# Shaping a minibinder against a tyrosine phosphatase domain

Our target was a tyrosine-protein phosphatase domain-containing protein from Panpulmonata, possibly just one domain of it. The site was a largely hydrophobic surface formed by helix, strand and neighbouring loops.

Here is the target: MLLSPPGPMLGTVEDFWSLVWSENSRLIAMLCRIVERCQNQSYKYWPEVGECLDVDDVIIKTDVEDDRGTHIIRKIGLRHMKTGERRDVIHLQFLSWPDNSLPCLPTFLTFWKTFRKYKCPSSGLPIIHCRLAHVTY

And here is the starting binder, 85 residues long: NSSISEISSEILSNPEKFRQFIRALSAILGSPSTKKDGVKEEFKELVEKLEEVMEKIQKSGSSDEDSIKKIQQAIKRLLIILFQI

A model of the two together, with the target as the first chain:
């Protein structure tokens, strides 16, 4: 079982992280690049390495970013301001899915195996999203 | 939407790439670790729906917005199924 919300836009970044926290999700799979339009900020919902983002009562910090070429692995730390509770969330971003075609199969399967490696039954549901996950009936 | 339109065009012009993609997903779903009830049946239904829409586009010589959305949704659902196992 997994959560499949639409990818966040600038105005919904707060809702996205609230979902991550409330579901106790420790794994996020992003199946797309950051959109390269006039404003690419609609999909970049995490801070740069060493920076923090304050969302409701949670401080979000990107601790590690490991660019593997075909995908990026990030370790994102969350800390609840009121309770002091800390969580690590693994963020996996797949880069080899061109906007206009099917994904590169060998790199996609490698990404899937990496996702399975980080999947943890004791945490909340993983989140899977991409930009093309617009809600339709 | 130009992205959706290009996906449908690539599938129509490059059907062997699509078949290779489906074969790879089928091999993963056929592995011993794939024990979830209904997963194989949902995969089969999505593949049949996708092939039906592709055939409609091929016979009509055009793709409408509804058919393109169905293709996009089916592909996304196939990938979601993969991450569920």
């Amino acid at each position: 079982m997994l959560l499949s919300p639409p990818g966040p836009m600038l105005g919904t970044v707060e809702d996205f992280w609230s979902l991550v926290w409330s579901e106790n999700s420790r794994l996020i799979a992003m199946l797309c690049r950051i959109v390269e339009r006039c404003q690419n900020q609609s999909y970049k919902y995490w801070p740069e390495v060493g920076e923090c983002l304050d969302v409701d009562d949670v401080i979000i910090k990107t601790d590690v970013e490991d660019d593997r070429g075909t995908h990026i692995i990030r370790k994102i730390g969350l800390r609840h301001m009121k309770t002091g509770e800390r969580r690590d969330v693994i963020h996996l971003q797949f880069l080899s899915w061109p906007d206009n075609s099917l994904p590169c199969l060998p790199t996609f399967l490698t990404f899937w195996k990496t996702f399975r490696k980080y999947k943890c039954p004791s945490s909340g549901l993983p989140i899977i999203h991409c930009r093309l996950a617009h809600v339709t009936y | 939407n130009s992205s959706i339109s290009e996906i449908s065009s690539e599938i129509l012009s490059n059907p062997e790439k699509f078949r290779q993609f489906i074969r790879a997903l089928s091999a993963i779903l056929g592995s011993p670790s794939t024990k979830k009830d209904g997963v194989k049946e949902e995969f089969k239904e999505l593949v049949e729906k996708l092939e039906e829409v592709m055939e409609k586009i091929q016979k009509s010589g055009s793709s409408d917005e509804d058919s393109i959305k169905k293709i996009q949704q089916a592909i996304k659902r196939l990938l979601i199924i993969l991450f569920q196992i």

Every structure and every effect on binding here was inferred by computation, and none was observed experimentally.

At the start, the binder's first helix lay along target Asn100 to Leu105 and reached Trp112, while its third helix met target Trp97, Phe108 and Trp112. In each round, a script made substitutions in the best binder so far, the working design, and the variant was compared with it.

## The third helix and the tail

We began with serine 3 to valine, leucine 79 to methionine and leucine 82 to arginine, which together probably impaired binding. Binder Leu79 had rested on target Trp97 and Phe108, and Leu82 on Phe108 and Trp112; Ser3 only grazed the target. The variant could not be placed reliably and was dropped. A charge among those aromatic rings may have been costly, but it was not tested alone.

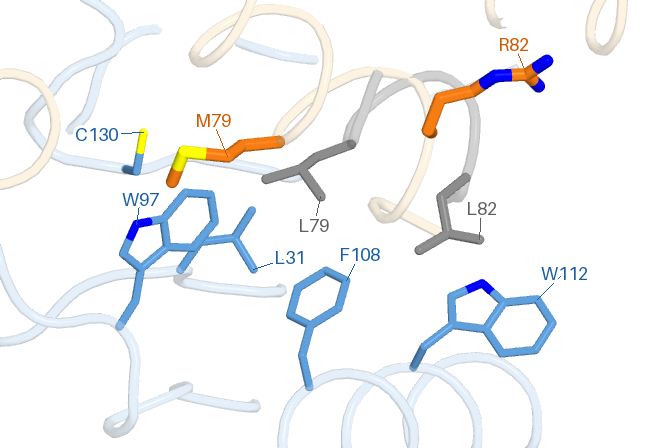
Leucine 82 to arginine and leucine 79 to methionine, overlaid on the earlier pose near target Trp97, Phe108 and Trp112, with old side chains gray, new ones orange and target residues blue. Here and below, any dashes link polar atoms that lie close in one sampled model; only those that persist from model to model count as bonds in the text.

For glutamine 73 to valine, predicted binding moved in neither direction. The glutamine had only brushed target Tyr137 and the valine made no lasting contact, so little seemed at stake. We kept the glutamine.

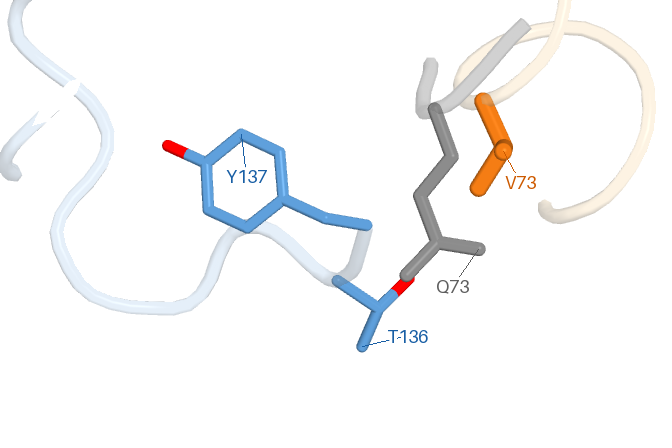
Glutamine 73 to valine, beside target Thr136 and Tyr137.

Isoleucine 85 to threonine was expected to leave the complex about as strong as before. The smaller, polar residue lost the packing on target Trp112 but kept a backbone hydrogen bond to Arg116. Binder Gln84 gained one to target Lys119, perhaps compensating. The working design stayed.

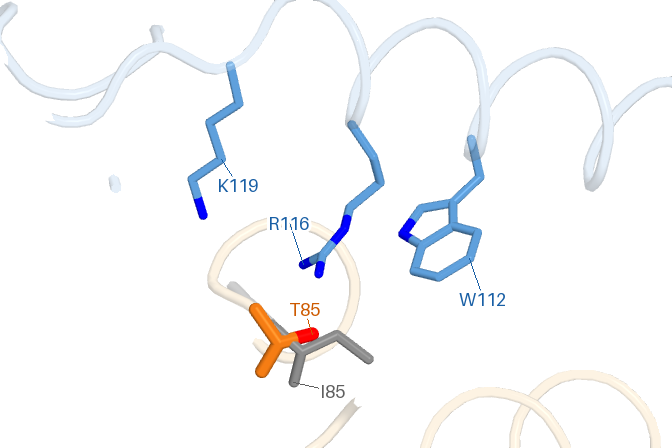
Isoleucine 85 to threonine, with target Trp112, Arg116 and Lys119.

With isoleucine 28 to valine, lysine 76 to methionine and phenylalanine 83 to asparagine, modelled engagement was reduced. Binder Ile28 had touched target Trp112, and Lys76 had touched Cys130. Phe83 had sat in a pocket of target Leu31, Phe108, Phe111, Trp112, Phe115 and Ile128, which a small polar amide would presumably fill poorly. No dependable pose emerged, and we discarded the set.

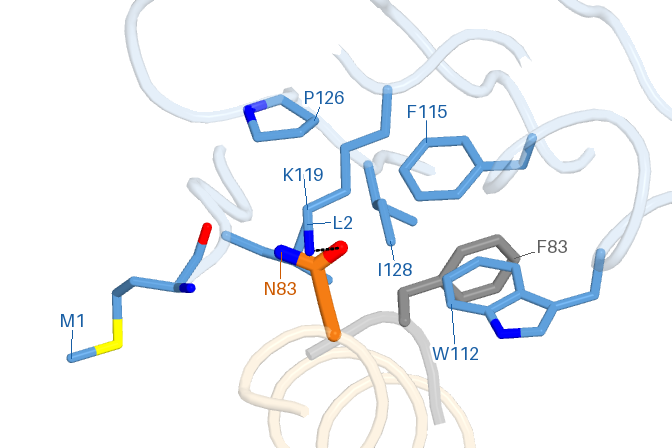
Phenylalanine 83 to asparagine, with target Trp112, Phe115 and Ile128.

Now consider glutamine 84 to serine, which raised predicted affinity. The glutamine had leaned on target Leu2, whereas the serine's backbone hydrogen-bonded to Lys119. The pose shifted, and binder Phe21 gained contact with target Phe108. A shorter side chain may have let the tail settle differently. This became the working design.

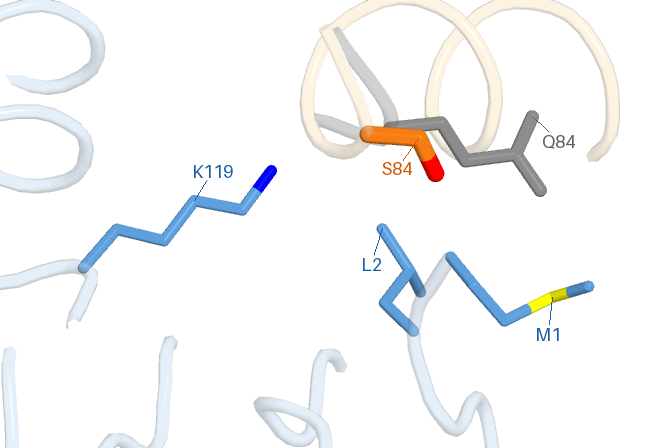
Glutamine 84 to serine, near target Met1, Leu2 and Lys119.

## The aromatic pocket and the first helix

Carrying phenylalanine 21 to leucine and phenylalanine 83 to serine, the modelled complex appeared far less stable. Binder Phe21 had covered target Leu102, Pro103, Leu105 and Phe108, while Phe83 occupied the pocket. Removing both rings probably cost much buried surface. The variant had no convincing pose and was dropped.

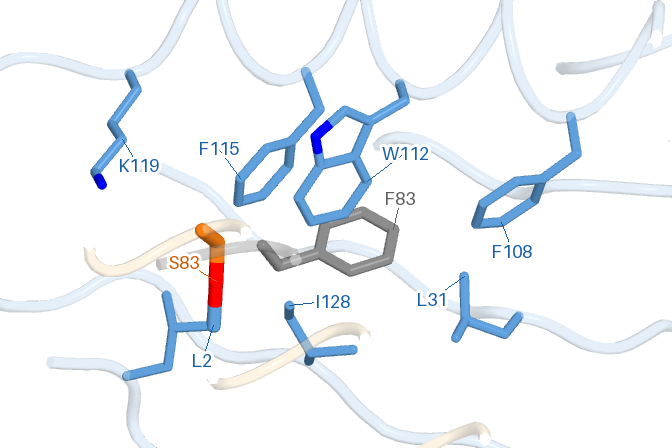
Phenylalanine 83 to serine, with target Phe108, Trp112, Phe115 and Ile128.

Leucine 79 to phenylalanine with phenylalanine 83 to histidine probably impaired binding severely. A bulkier ring replaced the leucine against target Trp97, and a more polar ring replaced the pocket's phenylalanine. Either crowding or polarity could explain the lack of a reliable pose. We kept neither substitution.

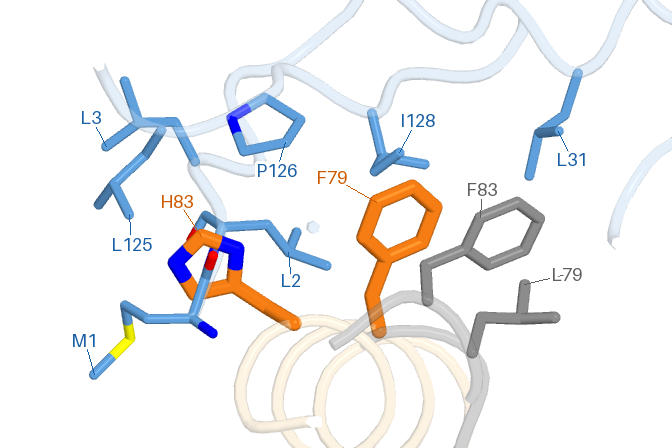
Phenylalanine 83 to histidine and leucine 79 to phenylalanine, overlaid on the earlier pose near target Leu2, Leu31 and Ile128.

For lysine 17 to glutamate with lysine 76 to histidine, predicted binding went sharply downward. Binder Lys17 had lain against target Leu102, and Lys76 had just skimmed Ser4. Such modest contacts did not explain why the pose became uncertain, though the loss of positive charge may have mattered. Both lysines stayed.

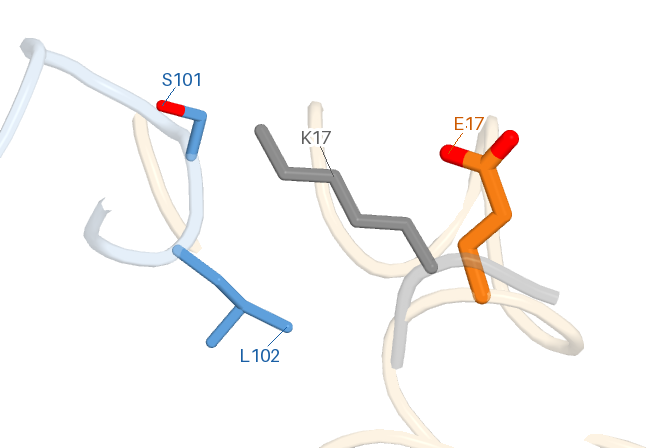
Lysine 17 to glutamate, overlaid on the earlier pose beside target Ser101 and Leu102.

Isoleucine 7 to valine with isoleucine 28 to valine was expected to leave binding essentially unchanged. Binder position 7 traded a glancing contact with target Asn100 for packing on Trp97, and Val28 reached Leu109 and Trp112 as the isoleucine had. That made Val28 an unlikely culprit in the fourth round. The working design was retained.

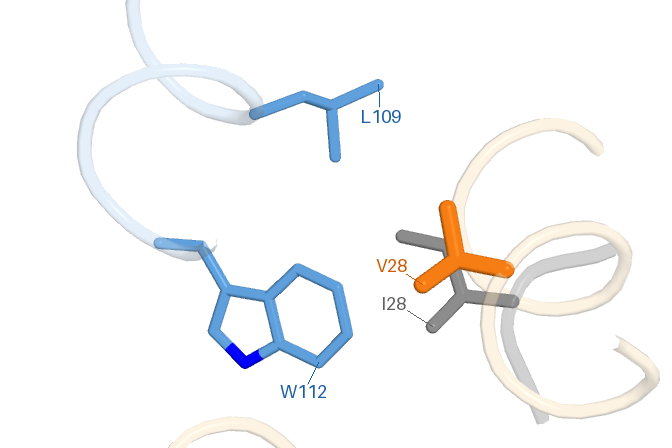
Isoleucine 28 to valine, against target Leu109 and Trp112.

With alanine 24 to valine and glutamine 72 to leucine, modelled engagement improved. Binder Val24 offered target Leu105 more hydrocarbon than alanine had, and Leu72 packed on Asn100 and Ser101, where the glutamine had made no regular contact. As the pose shifted, binder Ser3, Ile7 and Ile75 gained contacts along that target loop. The backbone bonds to target Lys119 were lost, as was binder Phe21's contact with Phe108. Better packing on the loop may have outweighed those losses. Both substitutions were carried forward.

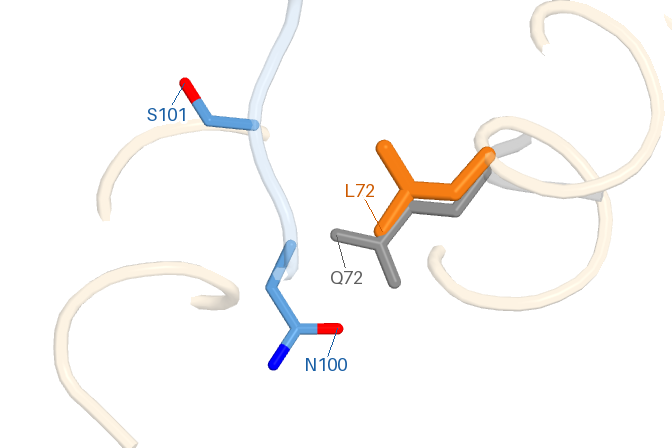
Glutamine 72 to leucine, beside target Asn100 and Ser101, with the old binder overlaid on the new pose.

Next, consider arginine 77 to glutamate, leucine 82 to tyrosine and serine 84 to threonine, which greatly lowered predicted affinity. Binder Arg77 had no stable partner, but Leu82 held target Trp112, and Ser84 now touched Leu2 and bonded backbone to backbone with Met1. Extra bulk may have disturbed this close fit. No trustworthy pose remained, and the set was dropped.

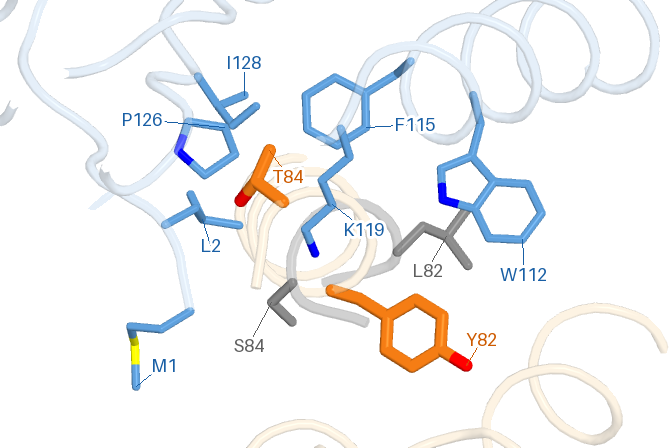
Serine 84 to threonine and leucine 82 to tyrosine, overlaid on the earlier pose near target Met1, Leu2 and Trp112.

Carrying serine 3 to tyrosine, leucine 79 to phenylalanine and phenylalanine 83 to tyrosine, the computed complex appeared much less stable. Binder Ser3 had touched target Asn100, and Leu79 had fitted against Trp97, Pro103 and Phe108. Each side chain grew, and the pocket's ring acquired a hydroxyl that could be hard to bury. The variant could not be positioned with confidence, and we discarded it.

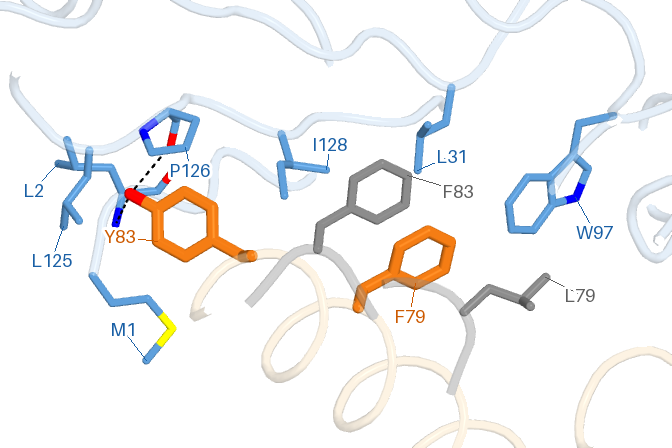
Phenylalanine 83 to tyrosine and leucine 79 to phenylalanine, with target Leu31, Trp97 and Ile128.

## The target loop and the rim

Isoleucine 7 to methionine with arginine 77 to isoleucine probably impaired binding. The methionine lost the isoleucine's contact with target Ser101, and binder Ser3 left Asn100, suggesting a looser hold on the loop. Binder position 77 had no persistent contact either way. We kept the working design.

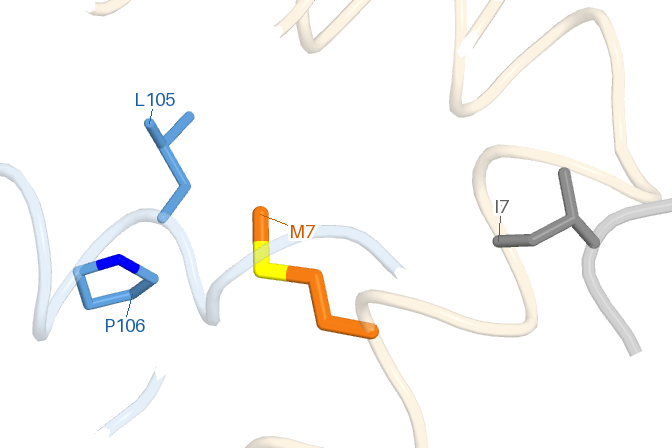
Isoleucine 7 to methionine, with target Leu105 and Pro106 and the old binder overlaid on the new pose.

For lysine 17 to asparagine, isoleucine 28 to leucine and arginine 77 to glutamine, the predicted direction was downward. Binder Leu28 kept target Trp112 but lost Leu109, perhaps because leucine branches farther from the backbone than isoleucine or valine. The other substitutions removed positive charges at positions without regular target contact. None was kept.

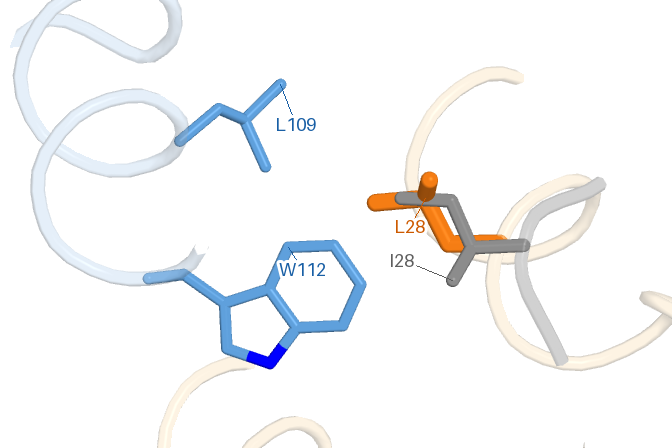
Isoleucine 28 to leucine, with target Leu109 and Trp112.

Isoleucine 7 to tyrosine with proline 15 to leucine was expected to strengthen the complex. Where the isoleucine had simply packed on target Ser101, the tyrosine hydrogen-bonded to it and to the backbone of Leu102, chemistry well suited to a loop with exposed polar groups. Binder position 15 stayed off the target, though replacing proline may have steadied the first helix. Binder Ser3 and Lys76 lost contact with target Asn100 and Cys130, respectively. The pair went forward, with the credit unresolved.

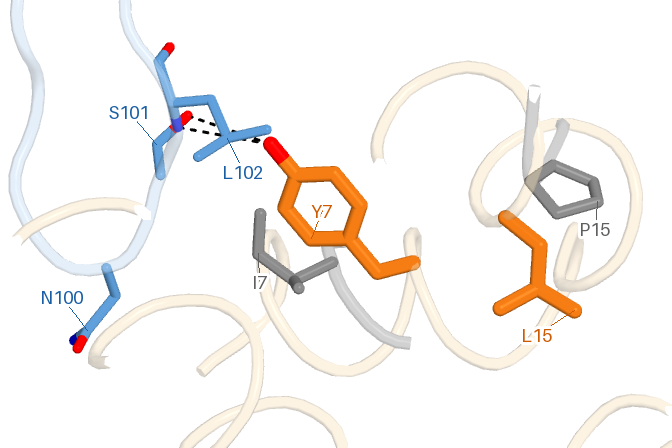
Isoleucine 7 to tyrosine and proline 15 to leucine, with target Asn100, Ser101 and Leu102.

With phenylalanine 18 to methionine, threonine 34 to serine and isoleucine 81 to valine, modelled engagement improved. The methionine only grazed target Leu102, where the phenylalanine had packed, and the other positions made no lasting contact before or after. The contacts did not explain the gain. All three entered the working design.

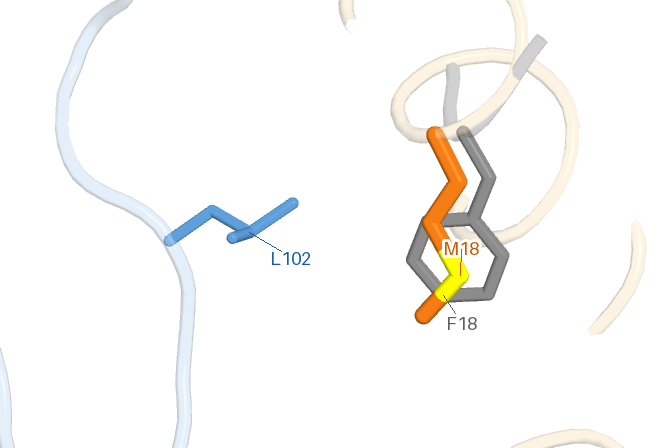
Phenylalanine 18 to methionine, beside target Leu102.

Consider lysine 70 to glutamate, which neither raised nor lowered predicted affinity appreciably. Neither residue engaged the target, which was probably why the charge reversal was tolerated. The lysine stayed.

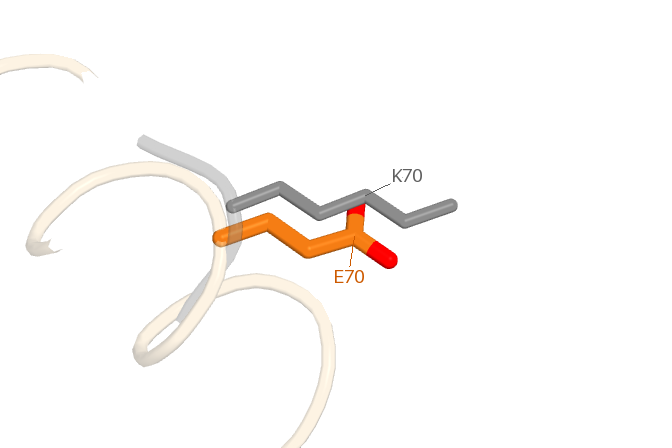
Lysine 70 to glutamate, with no target residue close enough to draw.

## The binder loop beside target Trp112

Carrying proline 32 to valine, the modelled complex appeared far less stable. The proline had made no sustained target contact, while the valine packed on Trp112 and binder Ile85 lost its place there. Binder Leu72 and Lys76 also gained contacts, so more touching was not enough. The proline may have held its loop in a shape that left room for the tail, and we kept it.

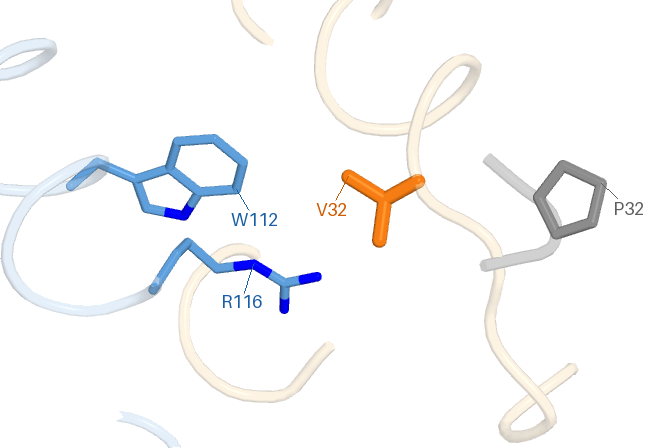
Proline 32 to valine, near target Trp112 and Arg116, with the old binder overlaid on the new pose.

Serine 13 to glutamine with proline 32 to valine probably impaired binding severely. Binder position 13 stayed clear of the target. Val32 again met target Trp112 as Ile85 left it, and binder Leu82 lost its backbone bond there. Binder Lys36 also approached the like-charged target Lys119. Since Val32 alone had brought a large predicted loss, it was the likely cause, and the pair was dropped.

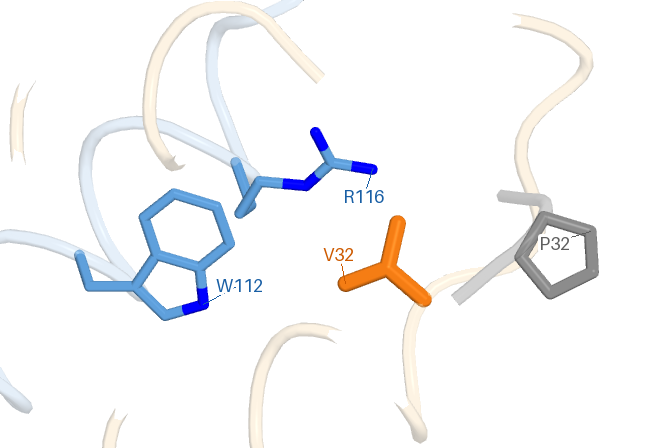
Proline 32 to valine in the variant with glutamine 13, near target Trp112 and Arg116, with the old binder overlaid on the new pose.

## What the target asked of a binder

The best design came from the sixteenth round. It carried Tyr7, Leu15, Met18, Val24, Ser34, Leu72, Val81 and Ser84, and was predicted to bind far better than the start, with a confidently modelled interface.

Its sequence was: NSSISEYSSEILSNLEKMRQFIRVLSAILGSPSSKKDGVKEEFKELVEKLEEVMEKIQKSGSSDEDSIKKILQAIKRLLIVLFSI

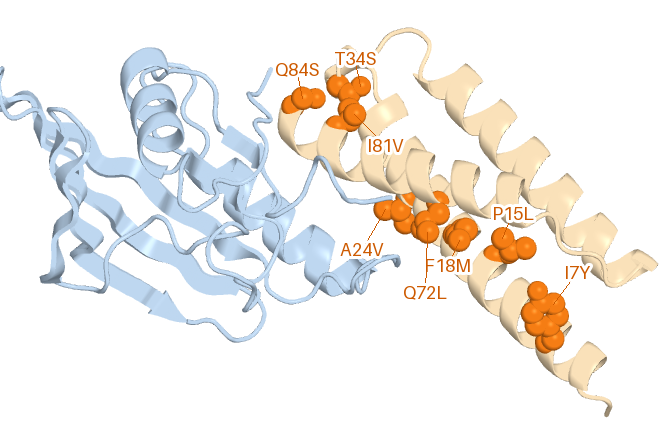
The whole final complex, with the target pale blue, the binder pale orange and side chains that differ from the start as orange spheres.

The predictions favored a hydrophobic centre, with binder Phe83 in the aromatic pocket, Leu79 against target Trp97, Pro103 and Phe108, and Leu82 against Phe108 and Trp112. Every variant that altered these positions fared worse, although always alongside other substitutions.

Around that centre, they favored nonpolar cover for target Leu102 to Leu105, supplied by binder Phe21, Val24, Leu72 and Ile75, and a beta-branched residue at binder position 28 against target Trp112. Binder Lys76 rested on target Trp97. Tyrosine at binder position 7 arrived in a favorable pair, but its hydrogen bonds were not among the final contacts.

At the tail, they favored a small serine at binder position 84, the only gain traced to a single substitution. Backbone hydrogen bonds tied binder residues 82, 84 and 85 to target Trp112, Met1, Arg116 and Lys119.

The predictions argued most directly against replacing binder Pro32 with valine. More tentatively, they discouraged removing Lys17 or Arg77, and putting charge, polarity or extra bulk into the hydrophobic centre.